A binder for this site on a bacterial RES family NAD+ phosphorylase must satisfy two kinds of surface. An exposed strand offers backbone groups that need hydrogen-bond partners, while a neighboring helical face mixes hydrophobic side chains with charged ones.

Target sequence: MPQYLRDRASSTEGSKLYGGRYNTKGAFGALYCGERPGVCSAELRKATAGRTLAPFVLASLRVKLQRVLDLTDRTVLRRLGVWSKDLVSPDWTLTQDLGRLAREAGFEALLVPSAAAPGRNLVIFPDHLDPASSVQLRAVKPVRI

The starting minibinder, 65 residues long, is the first baseline: MINKKEYEKLFKKVEKAYKNGKKNKVSKKEIKELFKYMAKNPKEVEKFAKPVEAEVKVLVPKKKK

Predicted structure:
């Protein structure tokens, strides 16, 4: 994990302290990524109810992961008995259980539908990355949300 | 934790409901048991795991110096 990401509130430390859709508060940290900038901004606006925020940067990461559970794949959802509507529900009970259990089973990340915009999020478990996997910082761009 | 036979029955239950056009009736408890079984059985994890190589985006607050 790039050092830049380990020390930030929207990083794994922040998600551990406050919890997220796929990680219970205090249990473990997860890195929440969007497939595009618009997904990231929509997720942040939803989480903050549109409040004015401190300045942010948009980090672009190149990820190479070995074991990802794809919860946007209808075949996977069917086999696991999971409904896509439950993944975007305001009730996080199931999704937090899925995050914890998938991490414990050895998945490095979840690929999931965004609850805030069309598109996908990649939820990375940094403490369970395979040694052959990588997360590389490619670019940083100032943005205003 | 469920055993191998119970694990296989859960998959068949889901598959049967899907083939009959019915909503999946697998409970949250049953979903948890599927994942607990996978945690102890790496070959089952491999059936769901896929590699991902991609560029993704993260919003991070600016660091104060």
């Amino acid at each position: 994990m790039p050092q830049y990401l380990r020390d930030r509130a929207s990083s794994t430390e922040g998600s551990k302290l406050y919890g997220g859709r796929y990680n219970t508060k205090g249990a473990f940290g997860a890195l929440y990524c969007g497939e595009r900038p618009g997904v990231c901004s929509a997720e942040l606006r939803k989480a903050t109810a549109g409040r004015t925020l401190a300045p942010f940067v948009l980090a672009s990461l190149r990820v190479k992961l070995q074991r990802v559970l794809d919860l946007t794949d209808r075949t996977v959802l069917r086999r696991l008995g999971v409904w896509s509507k439950d993944l975007v529900s305001p009730d996080w009970t199931l999704t937090q259980d899925l995050g914890r259990l998938a991490r414990e089973a050895g998945f490095e990340a979840l690929l999931v539908p965004s609850a805030a915009a069309p598109g996908r999020n990649l939820v990375i478990f940094p403490d369970h990355l395979d040694p052959a996997s990588s997360v590389q910082l490619r670019a940083v761009k100032p943005v205003r949300i | 934790m469920i055993n191998k036979k119970e694990y296989e029955k859960l998959f068949k239950k889901v598959e049967k409901a899907y083939k009959n056009g019915k909503k999946n009736k697998v409970s949250k408890k049953e979903i948890k048991e599927l994942f607990k079984y996978m945690a102890k059985n790496p070959k089952e994890v491999e059936k769901f795991a896929k590699p991902v190589e991609a560029e993704v985006k993260v919003l991070v607050p600016k660091k104060k110096k």

Its helices lie across the target's helical face, and its single strand pairs with the target's strand. All structures and outcomes here come from prediction, and none has been tested by experiment.

The first candidate combines F48Y and L59F, and predicted affinity is about unchanged. In the binder's third helix, Tyr48 keeps the old ring's contacts and adds a hydrogen bond to target Arg79. On the strand, Phe59 occupies much the same pocket as leucine, among target Cys40, Leu44 and Phe56. The extra bulk brings no net benefit, and the baseline stays.

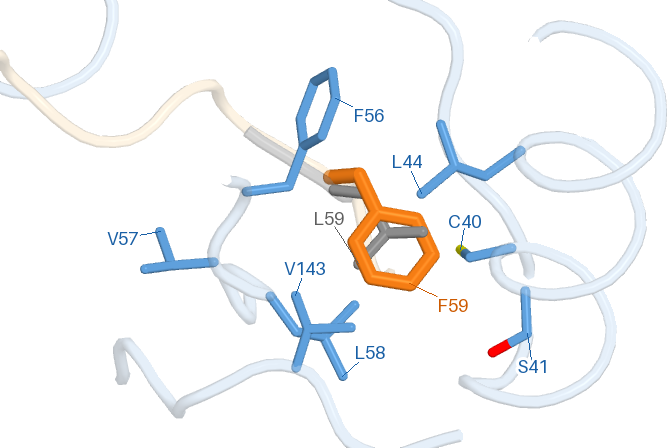
L59F is shown among target Cys40, Leu44 and Phe56, with the old side chain gray, the new one orange and target residues blue. The close-ups each come from a single predicted structure, whose polar contacts are dashed; the description keeps to bonds found in a majority of the models.

With A54R and K57S, both on the strand, the design ranks about level. Binder Arg54 reaches target Glu35 but also approaches the like charge of Arg120. Ser57 gives up lysine's hydrogen bond to target Ser60. Both positions keep their backbone hydrogen bonds, which may be why the pair is tolerated. Neither mutation is kept.

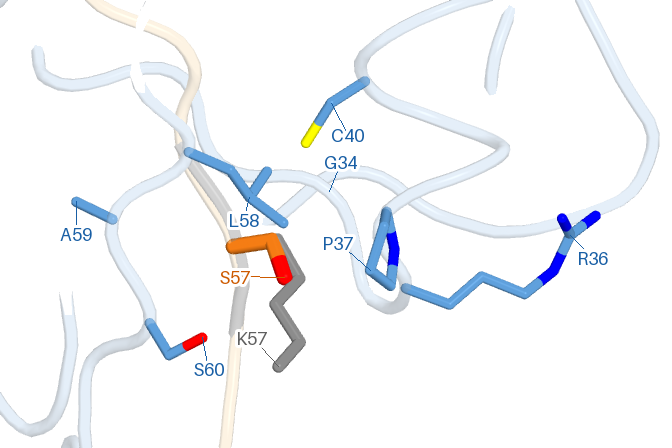
K57S is shown near target Gly34, Pro37 and Ser60.

K36T and E46P together make no appreciable difference to the modelled interface. Position 36, in the binder's second helix, only grazes target Leu101 as either residue, and position 46, in the third, has no stable contact before or after. The baseline stands.

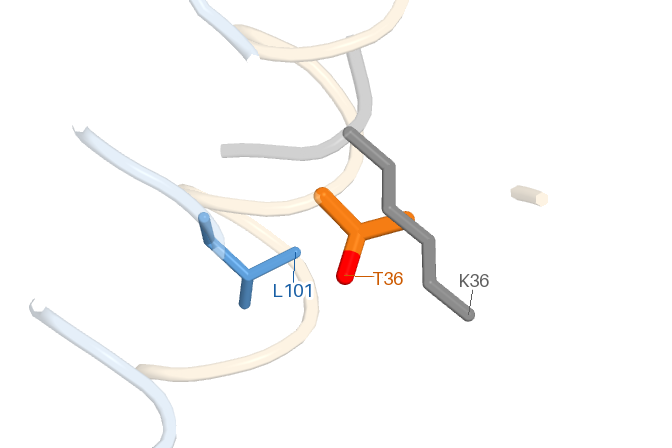
K36T is shown beside target Leu101.

Next come A49V and A54I, and the modelled interaction gets stronger. Valine, in the loop before the binder's strand, meets target Arg67 and Phe107 as alanine did, while Ile54 retains the backbone hydrogen bond to target Val63. With no new partners at either position, the contacts do not explain the gain. Valine may fill its space better, and both β-branched residues may favor an extended backbone. The pair enters the baseline.

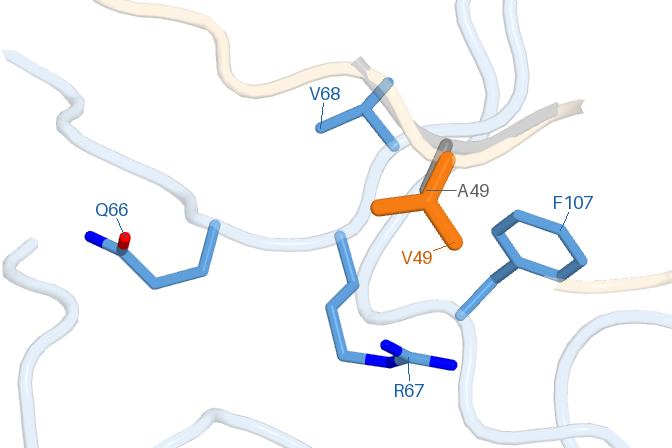
A49V is shown with target Arg67 and Phe107.

For K22I with K65I, predicted affinity is lower. Binder Lys22, in a loop, only brushed target Trp83, and neither isoleucine finds a steady partner. Nearby, binder Lys23 loses its salt bridge to target Asp86. Exposing hydrophobic groups without burying them is a plausible cost, and both mutations are dropped.

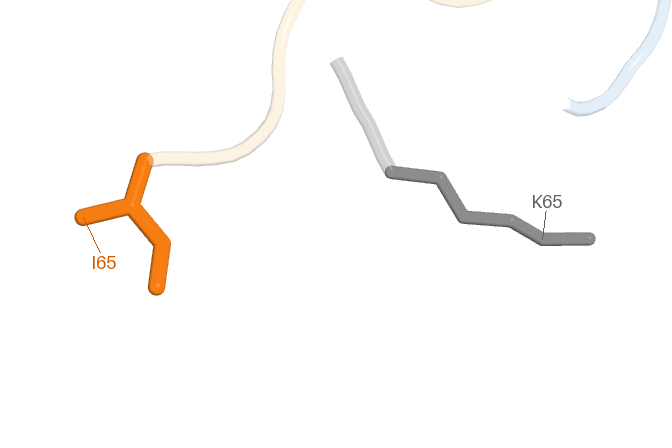
K65I is shown with the old binder overlaid on the new pose and no target residue close enough to draw.

The loop mutations P51K and K64L leave the ranking essentially where it was. Binder Lys51 rests against target Gln66 just as proline did, and Leu64 loses only a glancing contact with target Arg8. The baseline is retained.

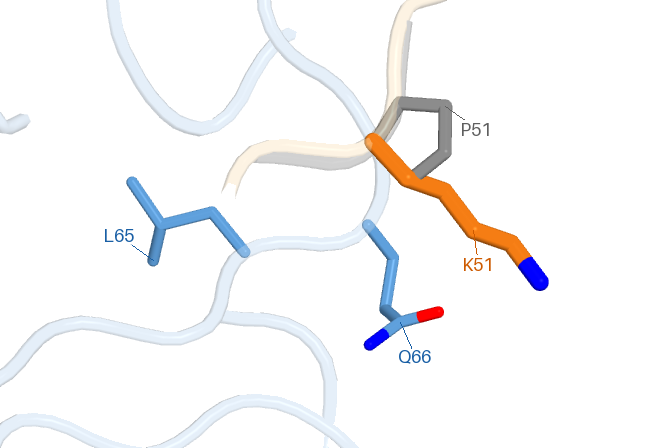
P51K is shown beside target Leu65 and Gln66.

When F35V is paired with K64N, predicted affinity again holds steady. In the binder's second helix, Val35 no longer reaches target Leu69 or Ala102 but still contacts Leu80, Leu98 and Leu101, suggesting that a smaller hydrophobic group can cover the heart of this patch. Binder Asn64 has no lasting contact. Neither is adopted.

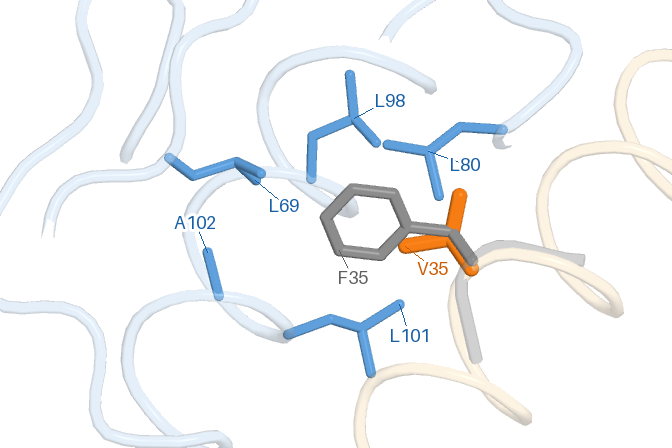
F35V is shown among target Leu69, Leu80, Leu98 and Leu101.

The modelled interface deteriorates with F11W and E55I. In the binder's first helix, Trp11 lies against target Arg79 as phenylalanine did. On the strand, Ile55 contacts target Arg62 but removes a negative charge from the vicinity of Arg62 and Arg138. Glutamate touched them only lightly, yet may have offered useful electrostatic balance. Either mutation could be responsible, and both are discarded.

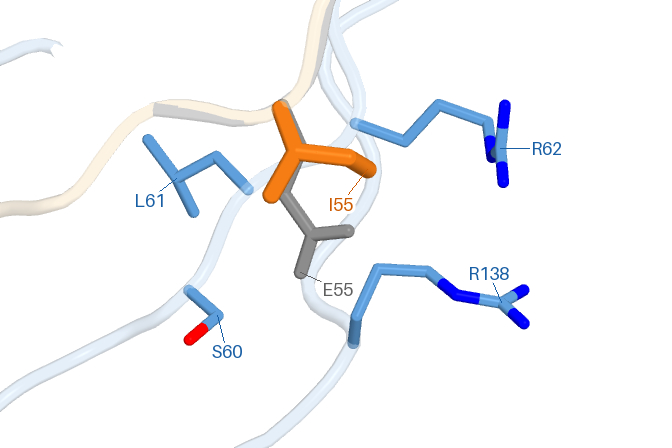
E55I is shown near target Arg62 and Arg138.

The candidate carrying I31Q and P51F ranks higher. In the binder's second helix, Ile31 made only packing contacts, with target Gly81, Val82 and Leu94. Glutamine keeps Leu94, reaches Trp83, and hydrogen-bonds to Asp86 and the Gly81 backbone, so its amide appears to suit this partly polar spot. Binder Phe51 extends proline's contact with target Gln66 to Lys64 and Leu65. Both changes could contribute, and both join the baseline.

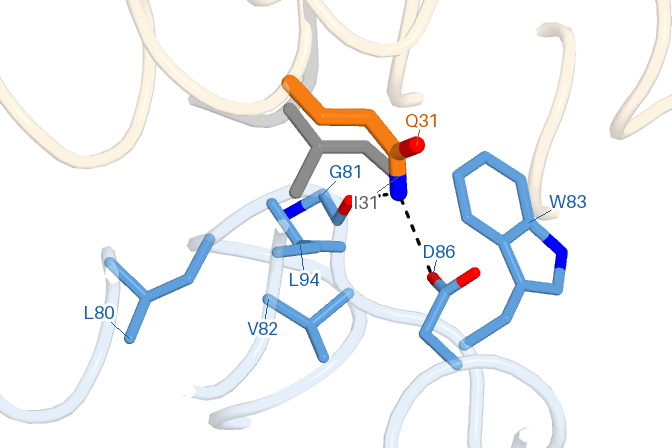
I31Q is shown with target Gly81, Trp83, Asp86 and Leu94.

Introducing E15F and A17Y into the first helix makes the modelled interaction weaker. Neither ring finds a stable contact, and the original residues had little in this baseline. Binder Tyr18 loses target Leu77 and Lys23 loses its salt bridge to target Asp86, so the added bulk may disturb how the helix sits. The pair is set aside.

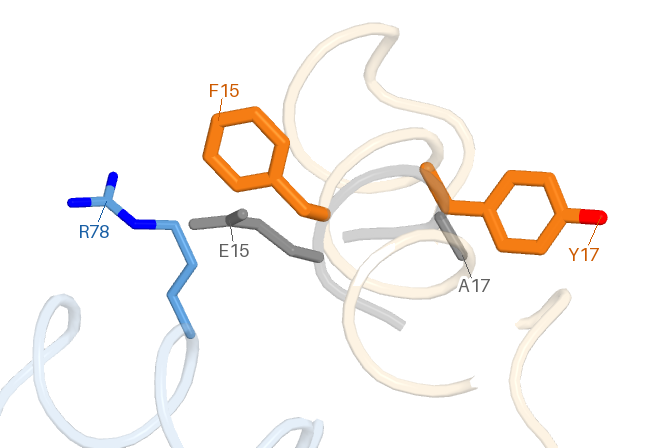
A17Y and E15F are shown with target Arg78.

With E55R and V56S on the strand, predicted affinity is far lower. Binder Ser56 preserves the backbone hydrogen bond to target Leu61 but loses valine's packing against Cys33, Leu61 and Leu122. Binder Arg55 puts positive charge beside target Arg62, whose salt bridge to binder Glu53 disappears. Lost burial and charge repulsion probably combine, though their shares are unknown. The baseline is unchanged.

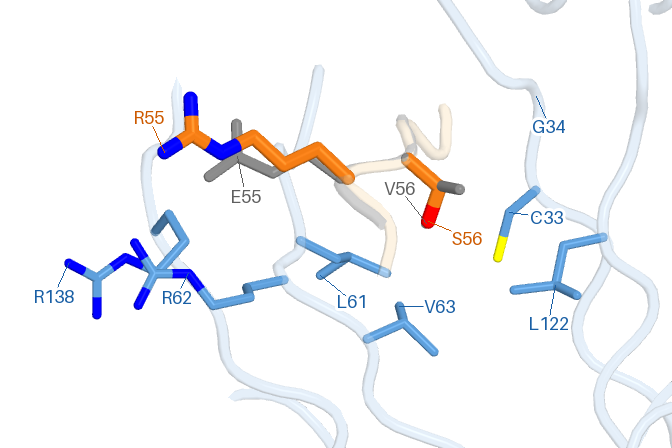
V56S and E55R are shown with target Cys33, Leu61, Arg62 and Leu122.

F35M with V58S ranks lower. Binder Met35 trades target Leu69 and Leu80 for Leu94, keeping Leu98 and Leu101. On the strand, Ser58 holds its backbone hydrogen bond to target Ala59 but loses valine's side-chain contacts, including Leu31 and Leu61. The earlier tolerance of Val35 points toward the serine, although methionine's loss of Leu80 may also matter. Neither is carried forward.

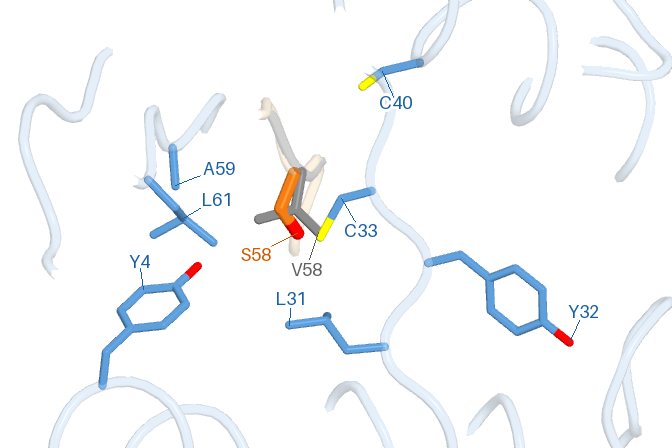
V58S is shown with target Leu31, Ala59 and Leu61.

Combining A39K and F51Y has little effect on predicted affinity. In the binder's second helix, Lys39 exchanges alanine's contact with target Leu101 for a salt bridge to Asp97, while binder Lys23 loses its bridge to target Asp86. Tyr51 covers the same residues as phenylalanine. The changes may offset each other, and the baseline remains.

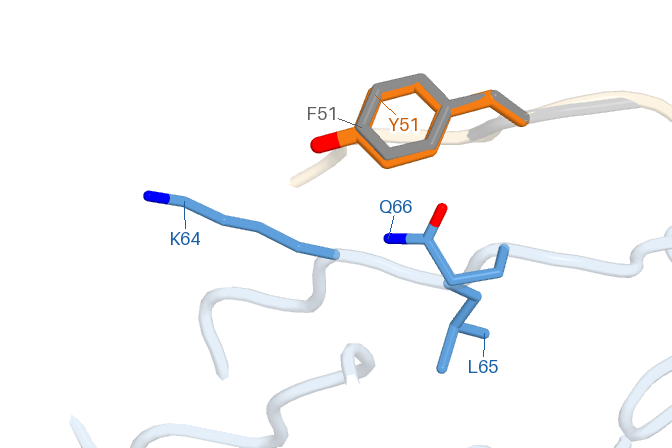
F51Y is shown against target Lys64, Leu65 and Gln66.

The modelled interaction weakens under F11D and K50Q. Binder Asp11, despite its complementary charge, scarcely reaches target Arg79, against which the ring used to lie. In the loop before the strand, Gln50 keeps the backbone hydrogen bond to target Val68 but loses lysine's salt bridge to Asp70. This candidate cannot separate the two losses, and it is not kept.

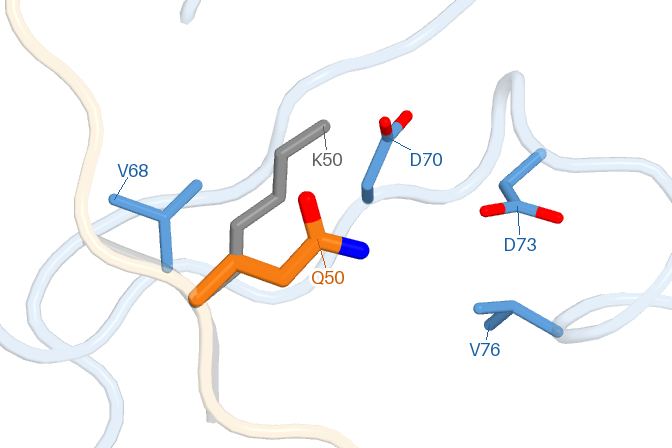
K50Q is shown with target Val68 and Asp70.

A candidate with K36R and F51Y ranks alongside the baseline without replacing it. Binder Arg36 contacts target Leu101 as lysine did, and Tyr51 again matches phenylalanine's contacts, so its hydroxyl seems to add little.

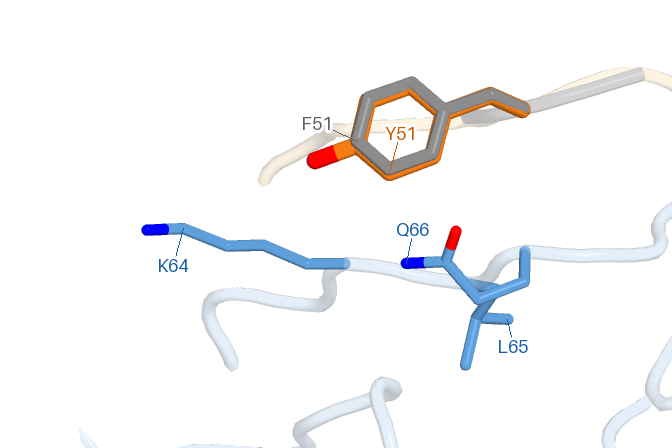
F51Y is shown with target Lys64, Leu65 and Gln66.

K50R and K57R leave the modelled interface about as good as before, and the baseline stays. Binder Arg57 exchanges a hydrogen bond to target Ser60 for one to the Glu35 backbone. Binder Arg50 loses the salt bridge to target Asp70, which suggests that this bridge is dispensable. The earlier decline with Gln50 may therefore reflect lost positive charge or the accompanying F11D.

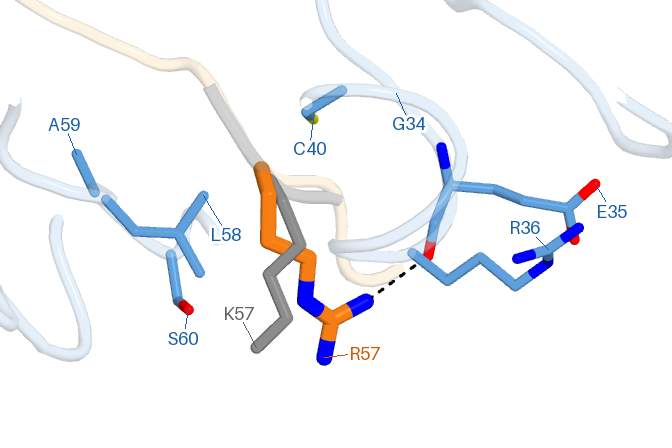
K57R is shown near target Gly34, Glu35 and Ser60.

With Q31M and L34M in the second helix, the modelled interface deteriorates sharply. Binder Met31 contacts target Leu94 and Leu98 but forfeits the hydrogen bonds to Gly81 and Asp86, along with the Trp83 contact. Binder Met34 leaves target Leu80 and only skims Arg79. The helix appears to lose both polar and hydrophobic anchoring, and the mutations are dropped.

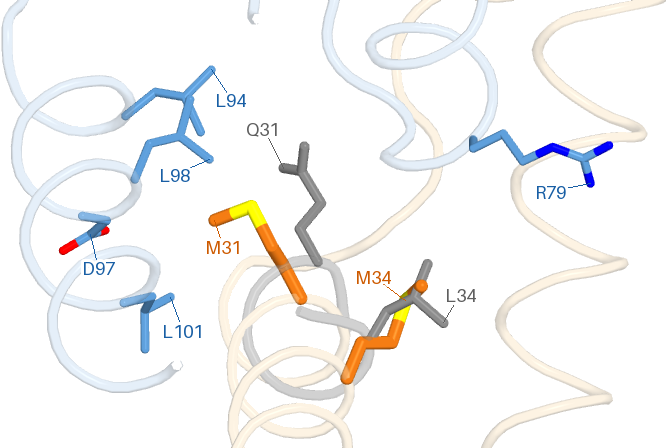
Q31M and L34M are shown near target Arg79, Leu94 and Leu98, with the old binder overlaid on the new pose.

The best design carries I31Q, A49V, P51F and A54I. It ranks far higher than the start, and its interface is predicted with confidence.

Final sequence: MINKKEYEKLFKKVEKAYKNGKKNKVSKKEQKELFKYMAKNPKEVEKFVKFVEIEVKVLVPKKKK

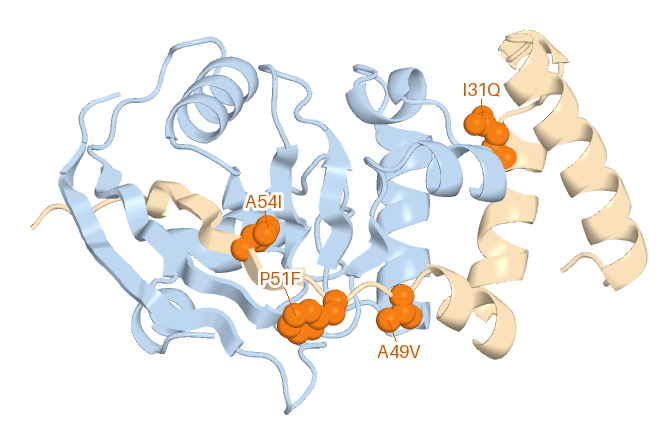
The final complex is shown with the target pale blue, the binder pale orange and side chains that differ from the start as orange spheres.

For this target, the predictions favor a backbone-paired binder strand with hydrophobic side chains at 56, 58 and 59, facing target Leu61, Leu31 and Phe56 respectively. They also favor β-branched residues at binder positions 49 and 54, an aromatic ring at 51, and glutamates at 53 and 55 near target Arg62. On the helical face, the preferred binder has glutamine at 31 to bond with target Gly81 and Asp86, Leu34 and a hydrophobic residue at 35 over target Leu80, and Phe11 against target Arg79.

Because mutations were tested in pairs, these individual preferences remain inferences. The predictions argue against serine at the strand's hydrophobic positions, positive charge beside target Arg62, methionines in place of binder Gln31 and Leu34, and large hydrophobic groups where the target offers nothing to bury them.